Engineer: The target is a LytTr DNA-binding domain-containing protein from Paenibacillus, possibly just one domain of it, and the binder is a nanobody.

Target sequence: MKLLTVKMHGRTGEDSDFVLLDLINEVNAIDLWDRTKNSSSVLAFHTARGSYLALTTLSDIAKAWEQYGFTLVGKDIVINQNRVDNIKAIDNNGSVVTFVDGMHCNVKKQI

Starting nanobody: QVQLQESGGGLVQAGGSLRLSCAASGNTSSIDIMGWYRQAPGKEREFVAGIGGGLTTYADSVKGRFTISRDNAKNTVYLQMNSLKPEDTAVYYCAALSVEDEAAYWGQGTQVTVSS

Predicted starting complex, target first:
């Protein structure tokens, strides 16, 4: 399953900045990129090779791809459960998720 | 800042065609991806088609019937909608993503109504 995205960082101005991203096999986590009031529709897709941006919503991702292991955690991050290696509680309110490729992220929900 | 102006919506019978346009103005060189979304009454907004960097993508429900295209000189994106069905009835929104601006921009929407 592929989504049209653009590199968040390291852009050269060439067509290689744009990627049909393999969400199931490469993406570890998805969250909001633009945290202003105008843009809950810009998501960041985080991989070991970098982060990519697309126009969609967290709820669309979670609903459409739940059967592929994408799970909404709290209000603001979707985790690819099939790529999780380890989850460690860090206090009453949070966890660190480590993925099979060594990437990690913090979530504000103890899971 | 980027402003988006949609046009081309209307009433059409099932099996018919419409062409939507989305003209971008302002800092248009900052635009990376443009796309079309739609929202039917009582439903959440959903993706229809996107274009950027010479690539296109479509929702499964519109593949083979809808075509997104871009006129690079006019900063305008089109959605050619063929073989229209009543379930295509929605408000259609144009959107643009700018990495430089760290923002998404949205048009006002244009109504498409497909009668059976």
């Amino acid at each position: 399953m592929k989504l049209l995205t653009v590199k968040m960082h390291g852009r050269t101005g060439e067509d290689s900045d744009f990627v049909l991203l393999d969400l199931i096999n490469e993406v570890n986590a998805i969250d909001l990129w633009d945290r202003t009031k105008n843009s809950s529709s810009v998501l960041a897709f985080h991989t070991a090779r970098g982060s990519y941006l697309a126009l969609t919503t967290l709820s669309d991702i979670a609903k459409a791809w739940e059967q592929y292991g994408f799970t909404l955690v709290g209000k603001d991050i979707v985790i690819n459960q099939n790529r999780v290696d380890n989850i460690k509680a860090i206090d009453n309110n949070g966890s660190v998720v480590t993925f099979v490729d060594g990437m990690h992220c913090n979530v504000k929900k103890q899971i | 800042q980027v402003q988006l102006q949609e046009s081309g919506g209307g009433l059409v019978q099932a099996g018919g065609s419409l062409r939507l346009s989305c003209a971008a103005s302002g800092n248009t060189s900052s635009i990376d991806i443009m796309g079309w979304y739609r929202q039917a009454p009582g439903k959440e907004r959903e993706f229809v088609a996107g274009i950027g960097g010479g690539l296109t993508t479509y929702a499964d429900s519109v593949k083979g019937r809808f075509t997104i295209s871009r006129d690079n000189a006019k900063n305008t994106v089109y959605l050619q909608m063929n073989s229209l069905k009543p379930e295509d009835t929605a408000v259609y929104y144009c959107a643009a993503l700018s990495v430089e601006d760290e923002a998404a921009y949205w048009g006002q929407g244009t109504q498409v109504t497909v009668s059976s």

What is the site like?

Analyst: It combines hydrophobic strand residues, including Leu4, Phe18 and Leu53, with loops carrying Trp33, Ser40 and Leu55. Numbering is sequential along each chain. All structures and binding outcomes here are computed, with no experiment behind them.

Engineer: Each trial modifies the template, the best design so far. Is the starting binder improved by G53R and T57D in CDR2?

Analyst: It appears not; predicted binding is about the same. Arg53 adds a salt bridge to target Asp15, and Asp57 a hydrogen bond to target Leu4's backbone. The cost of shedding water may offset these gains.

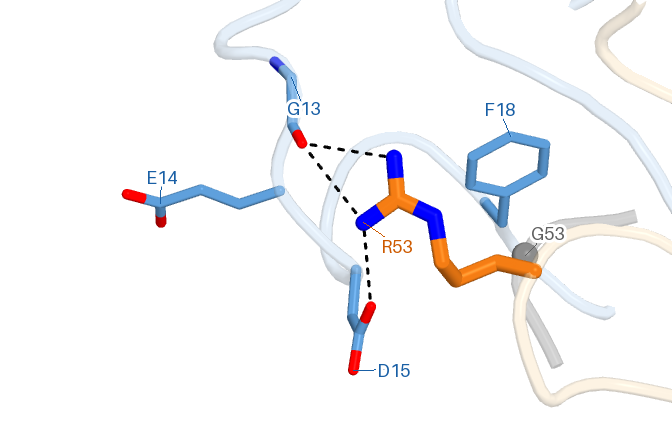
G53R near target Gly13, Asp15 and Phe18, with the old side chain gray, the new orange and the target blue. Only one of the repeated predictions is pictured each time, with dashes for its possible hydrogen bonds; only those that persist from model to model count as bonds in the text.

Engineer: Claim: M34V in CDR1, with E102D and A104I in CDR3, makes a better binder. Agree or disagree?

Analyst: Agree, it is predicted to bind better and becomes the template. Ile104 packs against target Leu55, which alanine only grazed, and hydrogen-bonds through its backbone to target Ser40. Asp102 keeps target Trp33 and adds a bond to Arg35's backbone, while Val34 contributes little contact. Covering Leu55 plausibly helps, though no substitution is isolated.

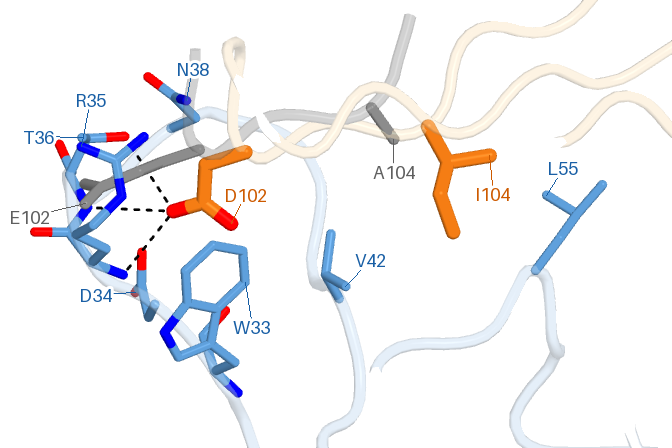
E102D and A104I near target Trp33, Arg35 and Leu55.

Engineer: Are E100W and D102I in CDR3 tolerated without loss of affinity?

Analyst: Yes, with predicted affinity about unchanged. Position 100 makes no lasting contact either way. Ile102 loses the hydrogen bond but packs against target Trp33 and Arg35, perhaps an even trade.

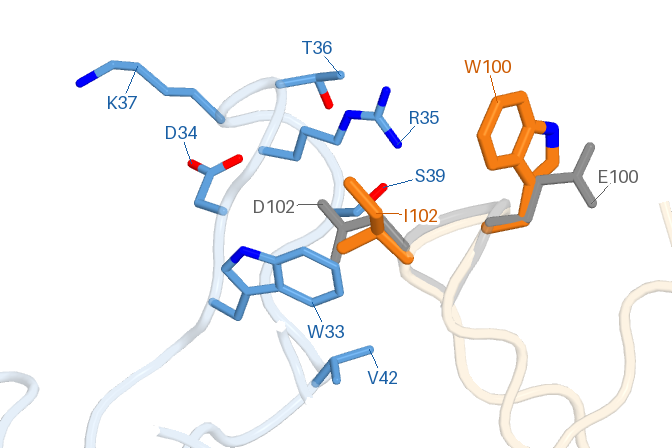
D102I and E100W near target Trp33 and Arg35.

Engineer: Could A95W and D102T in CDR3 cost the binder some grip?

Analyst: Yes, the modelled grip loosens sharply. Trp95 touches target Leu55 as alanine did, but binder Ile33 and Leu97 lose that residue, suggesting the large ring crowds them out. Thr102 also gives up the bond to target Arg35.

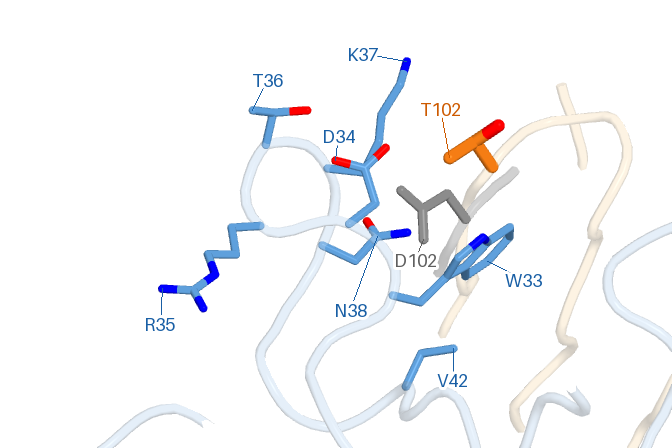
D102T near target Trp33, Asp34 and Arg35.

Engineer: What is the expected effect of G52L and G53S in CDR2, with L97I in CDR3?

Analyst: They are expected to diminish binding greatly. No reliable pose emerges, so the cause is uncertain. In the template, both glycines lie near target Phe18, and Leu97 packs against target Val42, Leu53, Ala54 and Leu55, a fit that different branching might spoil.

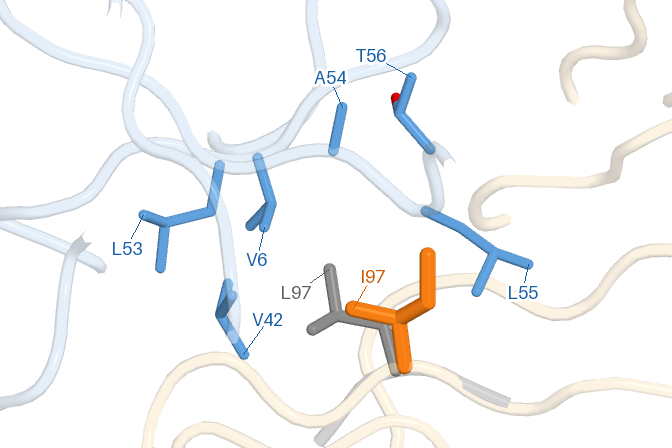
L97I overlaid on the earlier pose, near target Val42, Leu53 and Leu55.

Engineer: Is the binder improved by I51V and G53D in CDR2, with D101N in CDR3?

Analyst: It appears not; predicted binding is far worse. Positions 51 and 101 have little target contact before or after. Asp53 puts a negative charge beside target Asp15, so repulsion is a likely contributor.

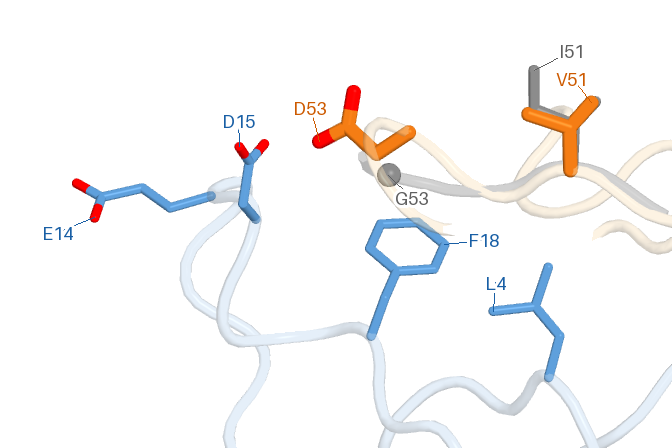
G53D and I51V near target Leu4, Asp15 and Phe18.

Engineer: Claim: G52A with T57N in CDR2 beats the template. Agree or disagree?

Analyst: Disagree; it is predicted to be about equal. Ala52 adds packing against target Leu4 and Phe18, and Asn57 bonds to target Lys2's backbone. However, binder Asp32 loses Phe18, which may cancel the gains.

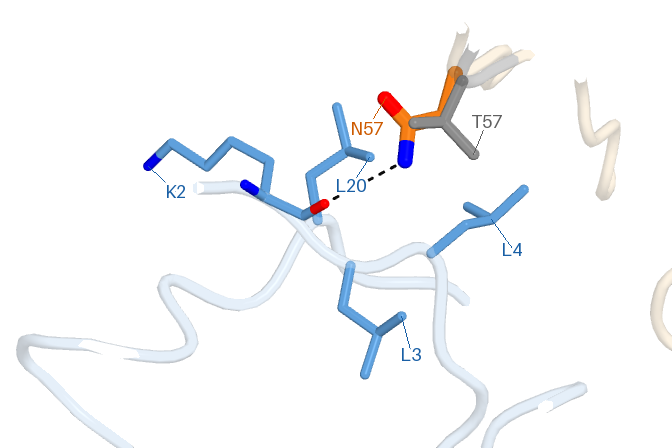
T57N near target Lys2, Leu4 and Leu20.

Engineer: Are G52A in CDR2, plus L97G and D102N in CDR3, tolerated without loss of affinity?

Analyst: No, much predicted affinity is lost. Ala52 packs as in the previous trial, and Asn102 bonds to target Asp34. But Gly97 only brushes target Leu55, probably leaving a gap where leucine covered the hydrophobic patch.

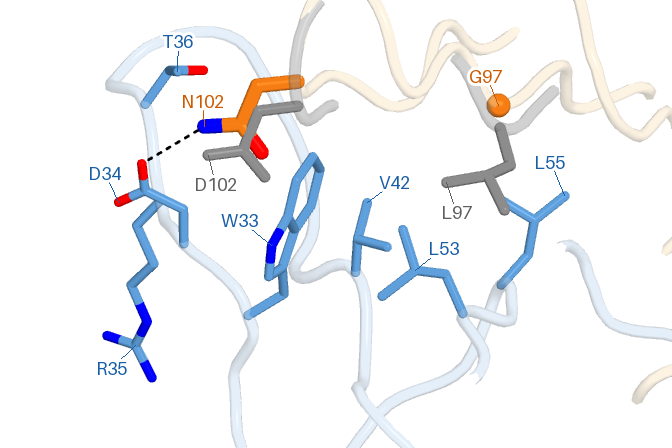
D102N and L97G near target Asp34, Leu53 and Leu55.

Engineer: Could L97V and I104V in CDR3 cost some grip?

Analyst: Yes, the modelled grip is far looser. Val97 keeps target Leu55 but loses Val42, Leu53 and Ala54. Val104 trades target Leu55 and the Ser40 bond for Val42. Both remain hydrophobic, so reach seems to matter.

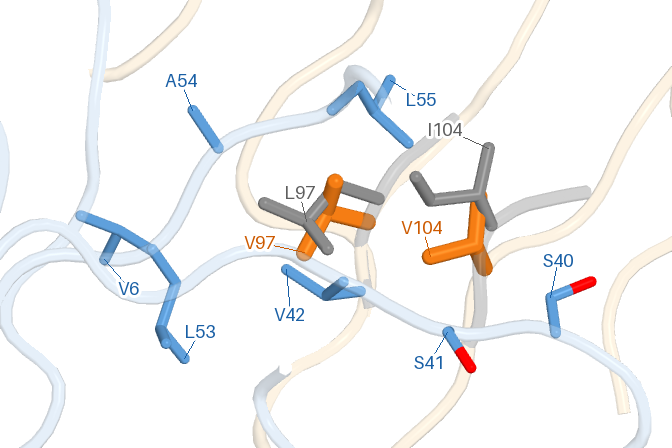
L97V and I104V near target Val42, Leu53 and Leu55.

Engineer: What is the expected effect of L55K in CDR2 with D102N in CDR3?

Analyst: They are expected to enhance binding, and this becomes the template. Lys55 retains leucine's packing against target Leu4 and Phe18 while adding hydrogen bonds to the Asp15 and Phe18 backbones, a good use of its long chain and polar tip. Asn102 removes a negative charge near target Asp34 and bonds to Ser40. Framework Glu44 and Arg45 also gain salt bridges to target Lys63 and Asp60, respectively.

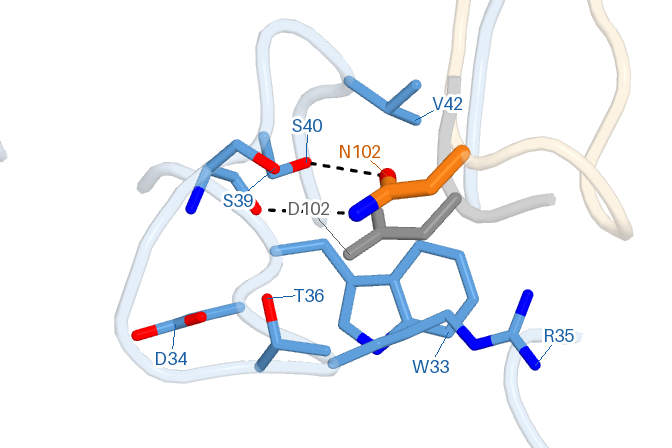
D102N near target Trp33, Asp34 and Ser40.

Engineer: Is the binder improved by G52A and K55L in CDR2, with N102D in CDR3?

Analyst: It appears not; predicted binding worsens. Ala52 again packs against target Leu4 and Phe18, and Asp102 keeps the Ser40 bond. Binder Leu55 cannot make lysine's hydrogen bonds, which may explain part of the decline.

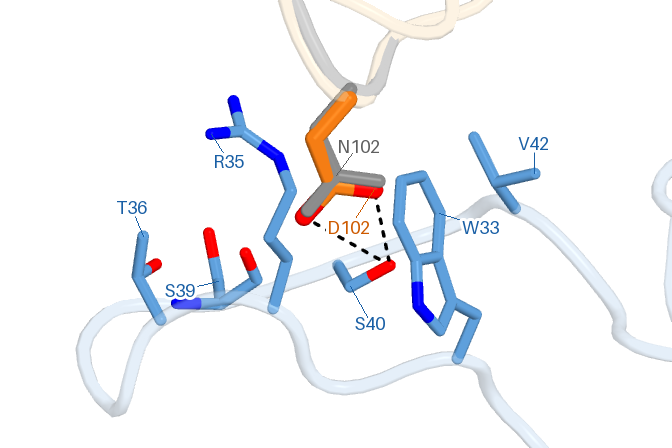
N102D near target Trp33, Arg35 and Ser40.

Engineer: Claim: G53H in CDR2, with V99I and N102T in CDR3, makes a better binder. Agree or disagree?

Analyst: Disagree; it is predicted to bind worse. His53 bonds to target Asp15, Ile99 additionally reaches target Val6 and Arg11, and Thr102 holds target Ser40 through its backbone. Binder Lys55 loses target Leu4, but the contacts offer no clear explanation.

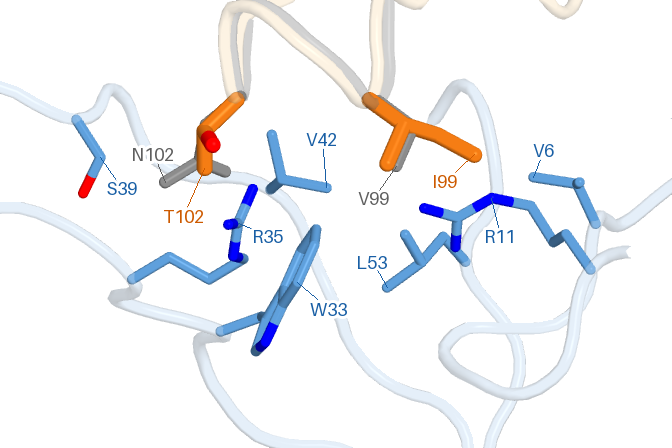
N102T and V99I near target Val6, Arg11 and Trp33.

Engineer: Are D32Y in CDR1, G52W in CDR2 and L97P in CDR3 tolerated without loss of affinity?

Analyst: No, predicted affinity falls steeply, with no dependable pose to inspect. Tyr32 and Trp52 may crowd target Phe18, while proline could distort CDR3 and forfeit Leu97's packing.

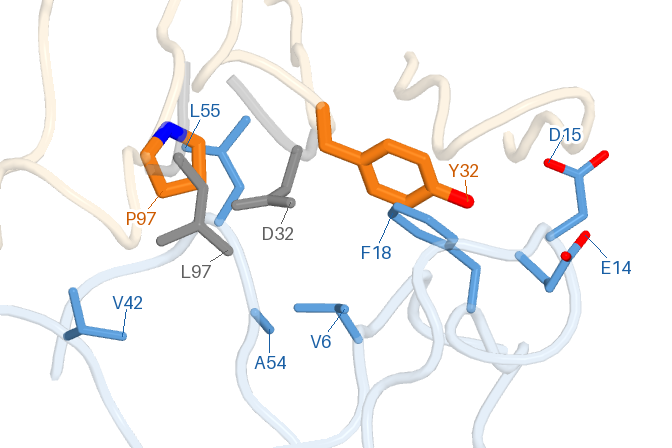
L97P and D32Y overlaid on the earlier pose, near target Phe18 and Leu55.

Engineer: Could V34I in CDR1, with G50L and T57N in CDR2, cost some grip?

Analyst: No, the modelled grip tightens, giving a new template. Leu50 packs against target Leu4 and Leu55, apparently filling space glycine left empty. Asn57 bonds to the backbones of target Lys2 and Leu4, where threonine bonded only to Lys2. Position 34 stays marginal. T57N brought no net gain alongside G52A, so the combination may matter.

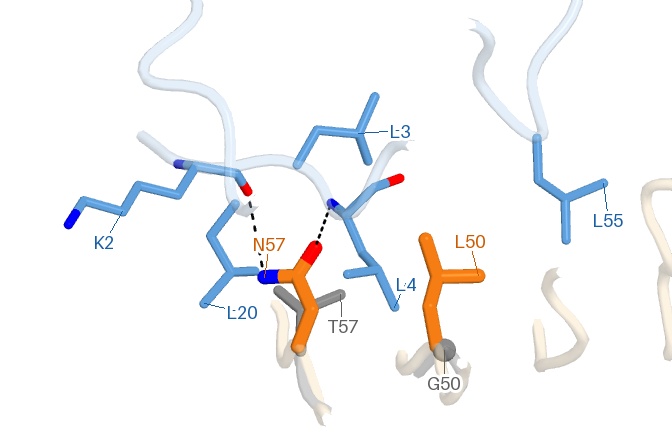
T57N and G50L near target Lys2, Leu4 and Leu55.

Engineer: What is the expected effect of I33M in CDR1, with A95T and L97Y in CDR3?

Analyst: They are expected to diminish binding severely, and no credible pose is found. All three original residues pack against target Leu55, so reshaping them together may disrupt a close fit.

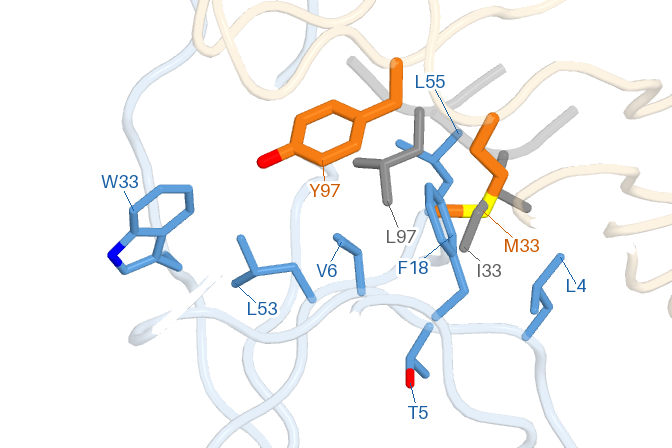
I33M and L97Y overlaid on the earlier pose, near target Leu4, Phe18 and Leu55.

Engineer: Is the binder improved by K55T and N57I in CDR2, with A96L in CDR3?

Analyst: It appears not; predicted binding is much worse. Thr55 and Ile57 still touch target Leu4, but their predecessors' hydrogen bonds to the target backbone vanish, a likely cause. Position 96 remains peripheral.

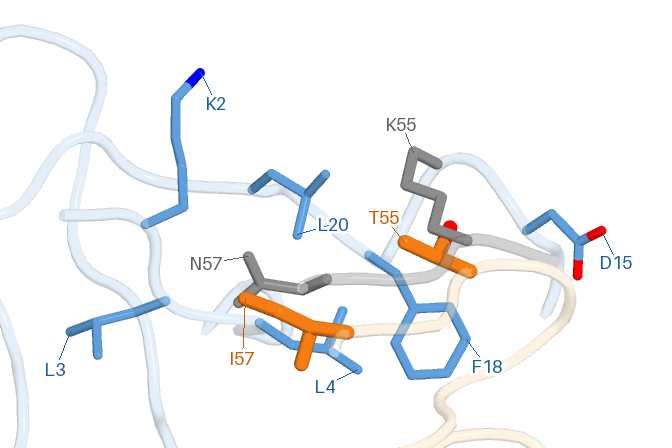
N57I and K55T near target Lys2, Leu4, Asp15 and Phe18.

Engineer: Claim: K55I in CDR2, with A103R and I104R in CDR3, beats the template. Agree or disagree?

Analyst: Disagree; it is predicted to bind far worse. Ile55 loses lysine's hydrogen bonds, and Arg103 makes only glancing contact. Arg104 bonds to the backbones of target Ser41 and Thr56, but puts a charge beside hydrophobic Val42 and Leu55, which may be costly.

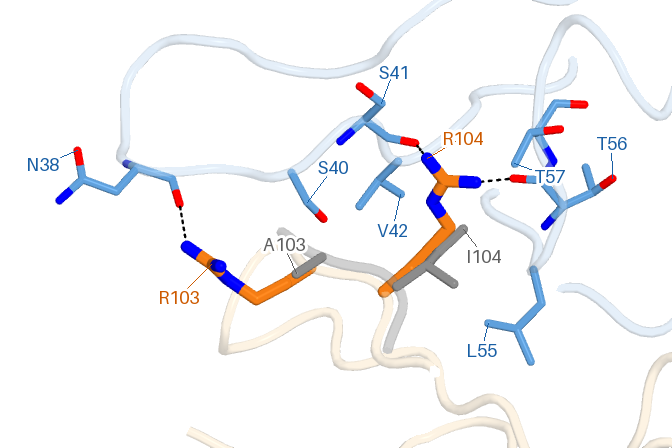
I104R and A103R near target Ser41, Val42, Leu55 and Thr56.

Engineer: Are G35M in CDR1, G53A in CDR2 and I104M in CDR3 tolerated without loss of affinity?

Analyst: No, the predicted loss is large, and no trustworthy pose remains. Binder Gly35 and Ile104 both border target Leu55, where methionines might not fit, but the cause is unresolved.

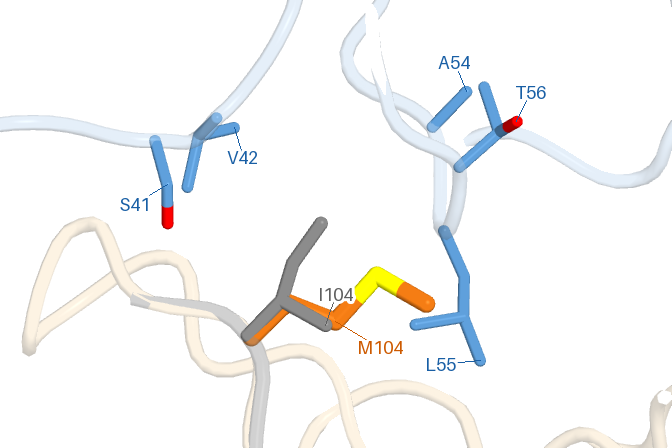
I104M overlaid on the earlier pose, near target Leu55 and Thr56.

Engineer: Which design is best overall?

Analyst: The one carrying M34I, G50L, L55K, T57N, E102N and A104I relative to the start. It is predicted to bind far better, with a confidently modelled interface.

Final sequence: QVQLQESGGGLVQAGGSLRLSCAASGNTSSIDIIGWYRQAPGKEREFVALIGGGKTNYADSVKGRFTISRDNAKNTVYLQMNSLKPEDTAVYYCAALSVEDNAIYWGQGTQVTVSS

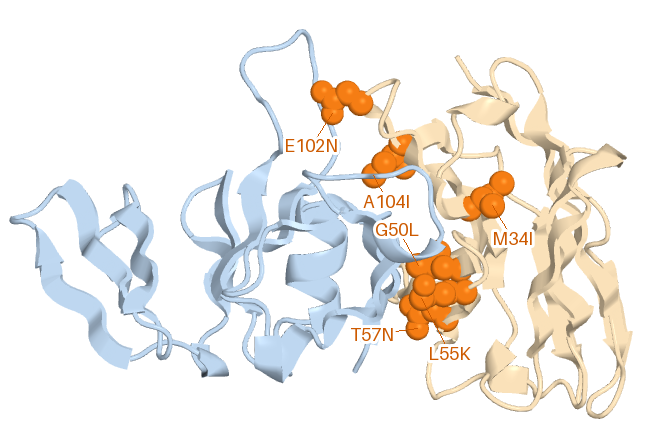
The final complex, target pale blue and binder pale orange, with side chains that differ from the start as orange spheres.

Engineer: What does this target want from a binder?

Analyst: The predictions favor close hydrophobic packing around target Leu55, supplied by binder Ile33, Tyr37, Leu50, Leu97 and Ile104, with a small alanine at 95. Binder Ile33 and Leu50 also cover target Leu4, and Val99 covers Trp33 and Leu53. Around this core, they favor polar groups that reach hydrogen-bond partners: binder Lys55 and Asn57 for the target backbone, and Asn102 for target Ser40.

They disfavor replacing binder Leu97, bulk at 35, 52 or 95, and negative charge at 53, though each came with other substitutions. Extra contacts alone do not ensure better predicted binding; the best design pairs snug packing with well-placed hydrogen bonds.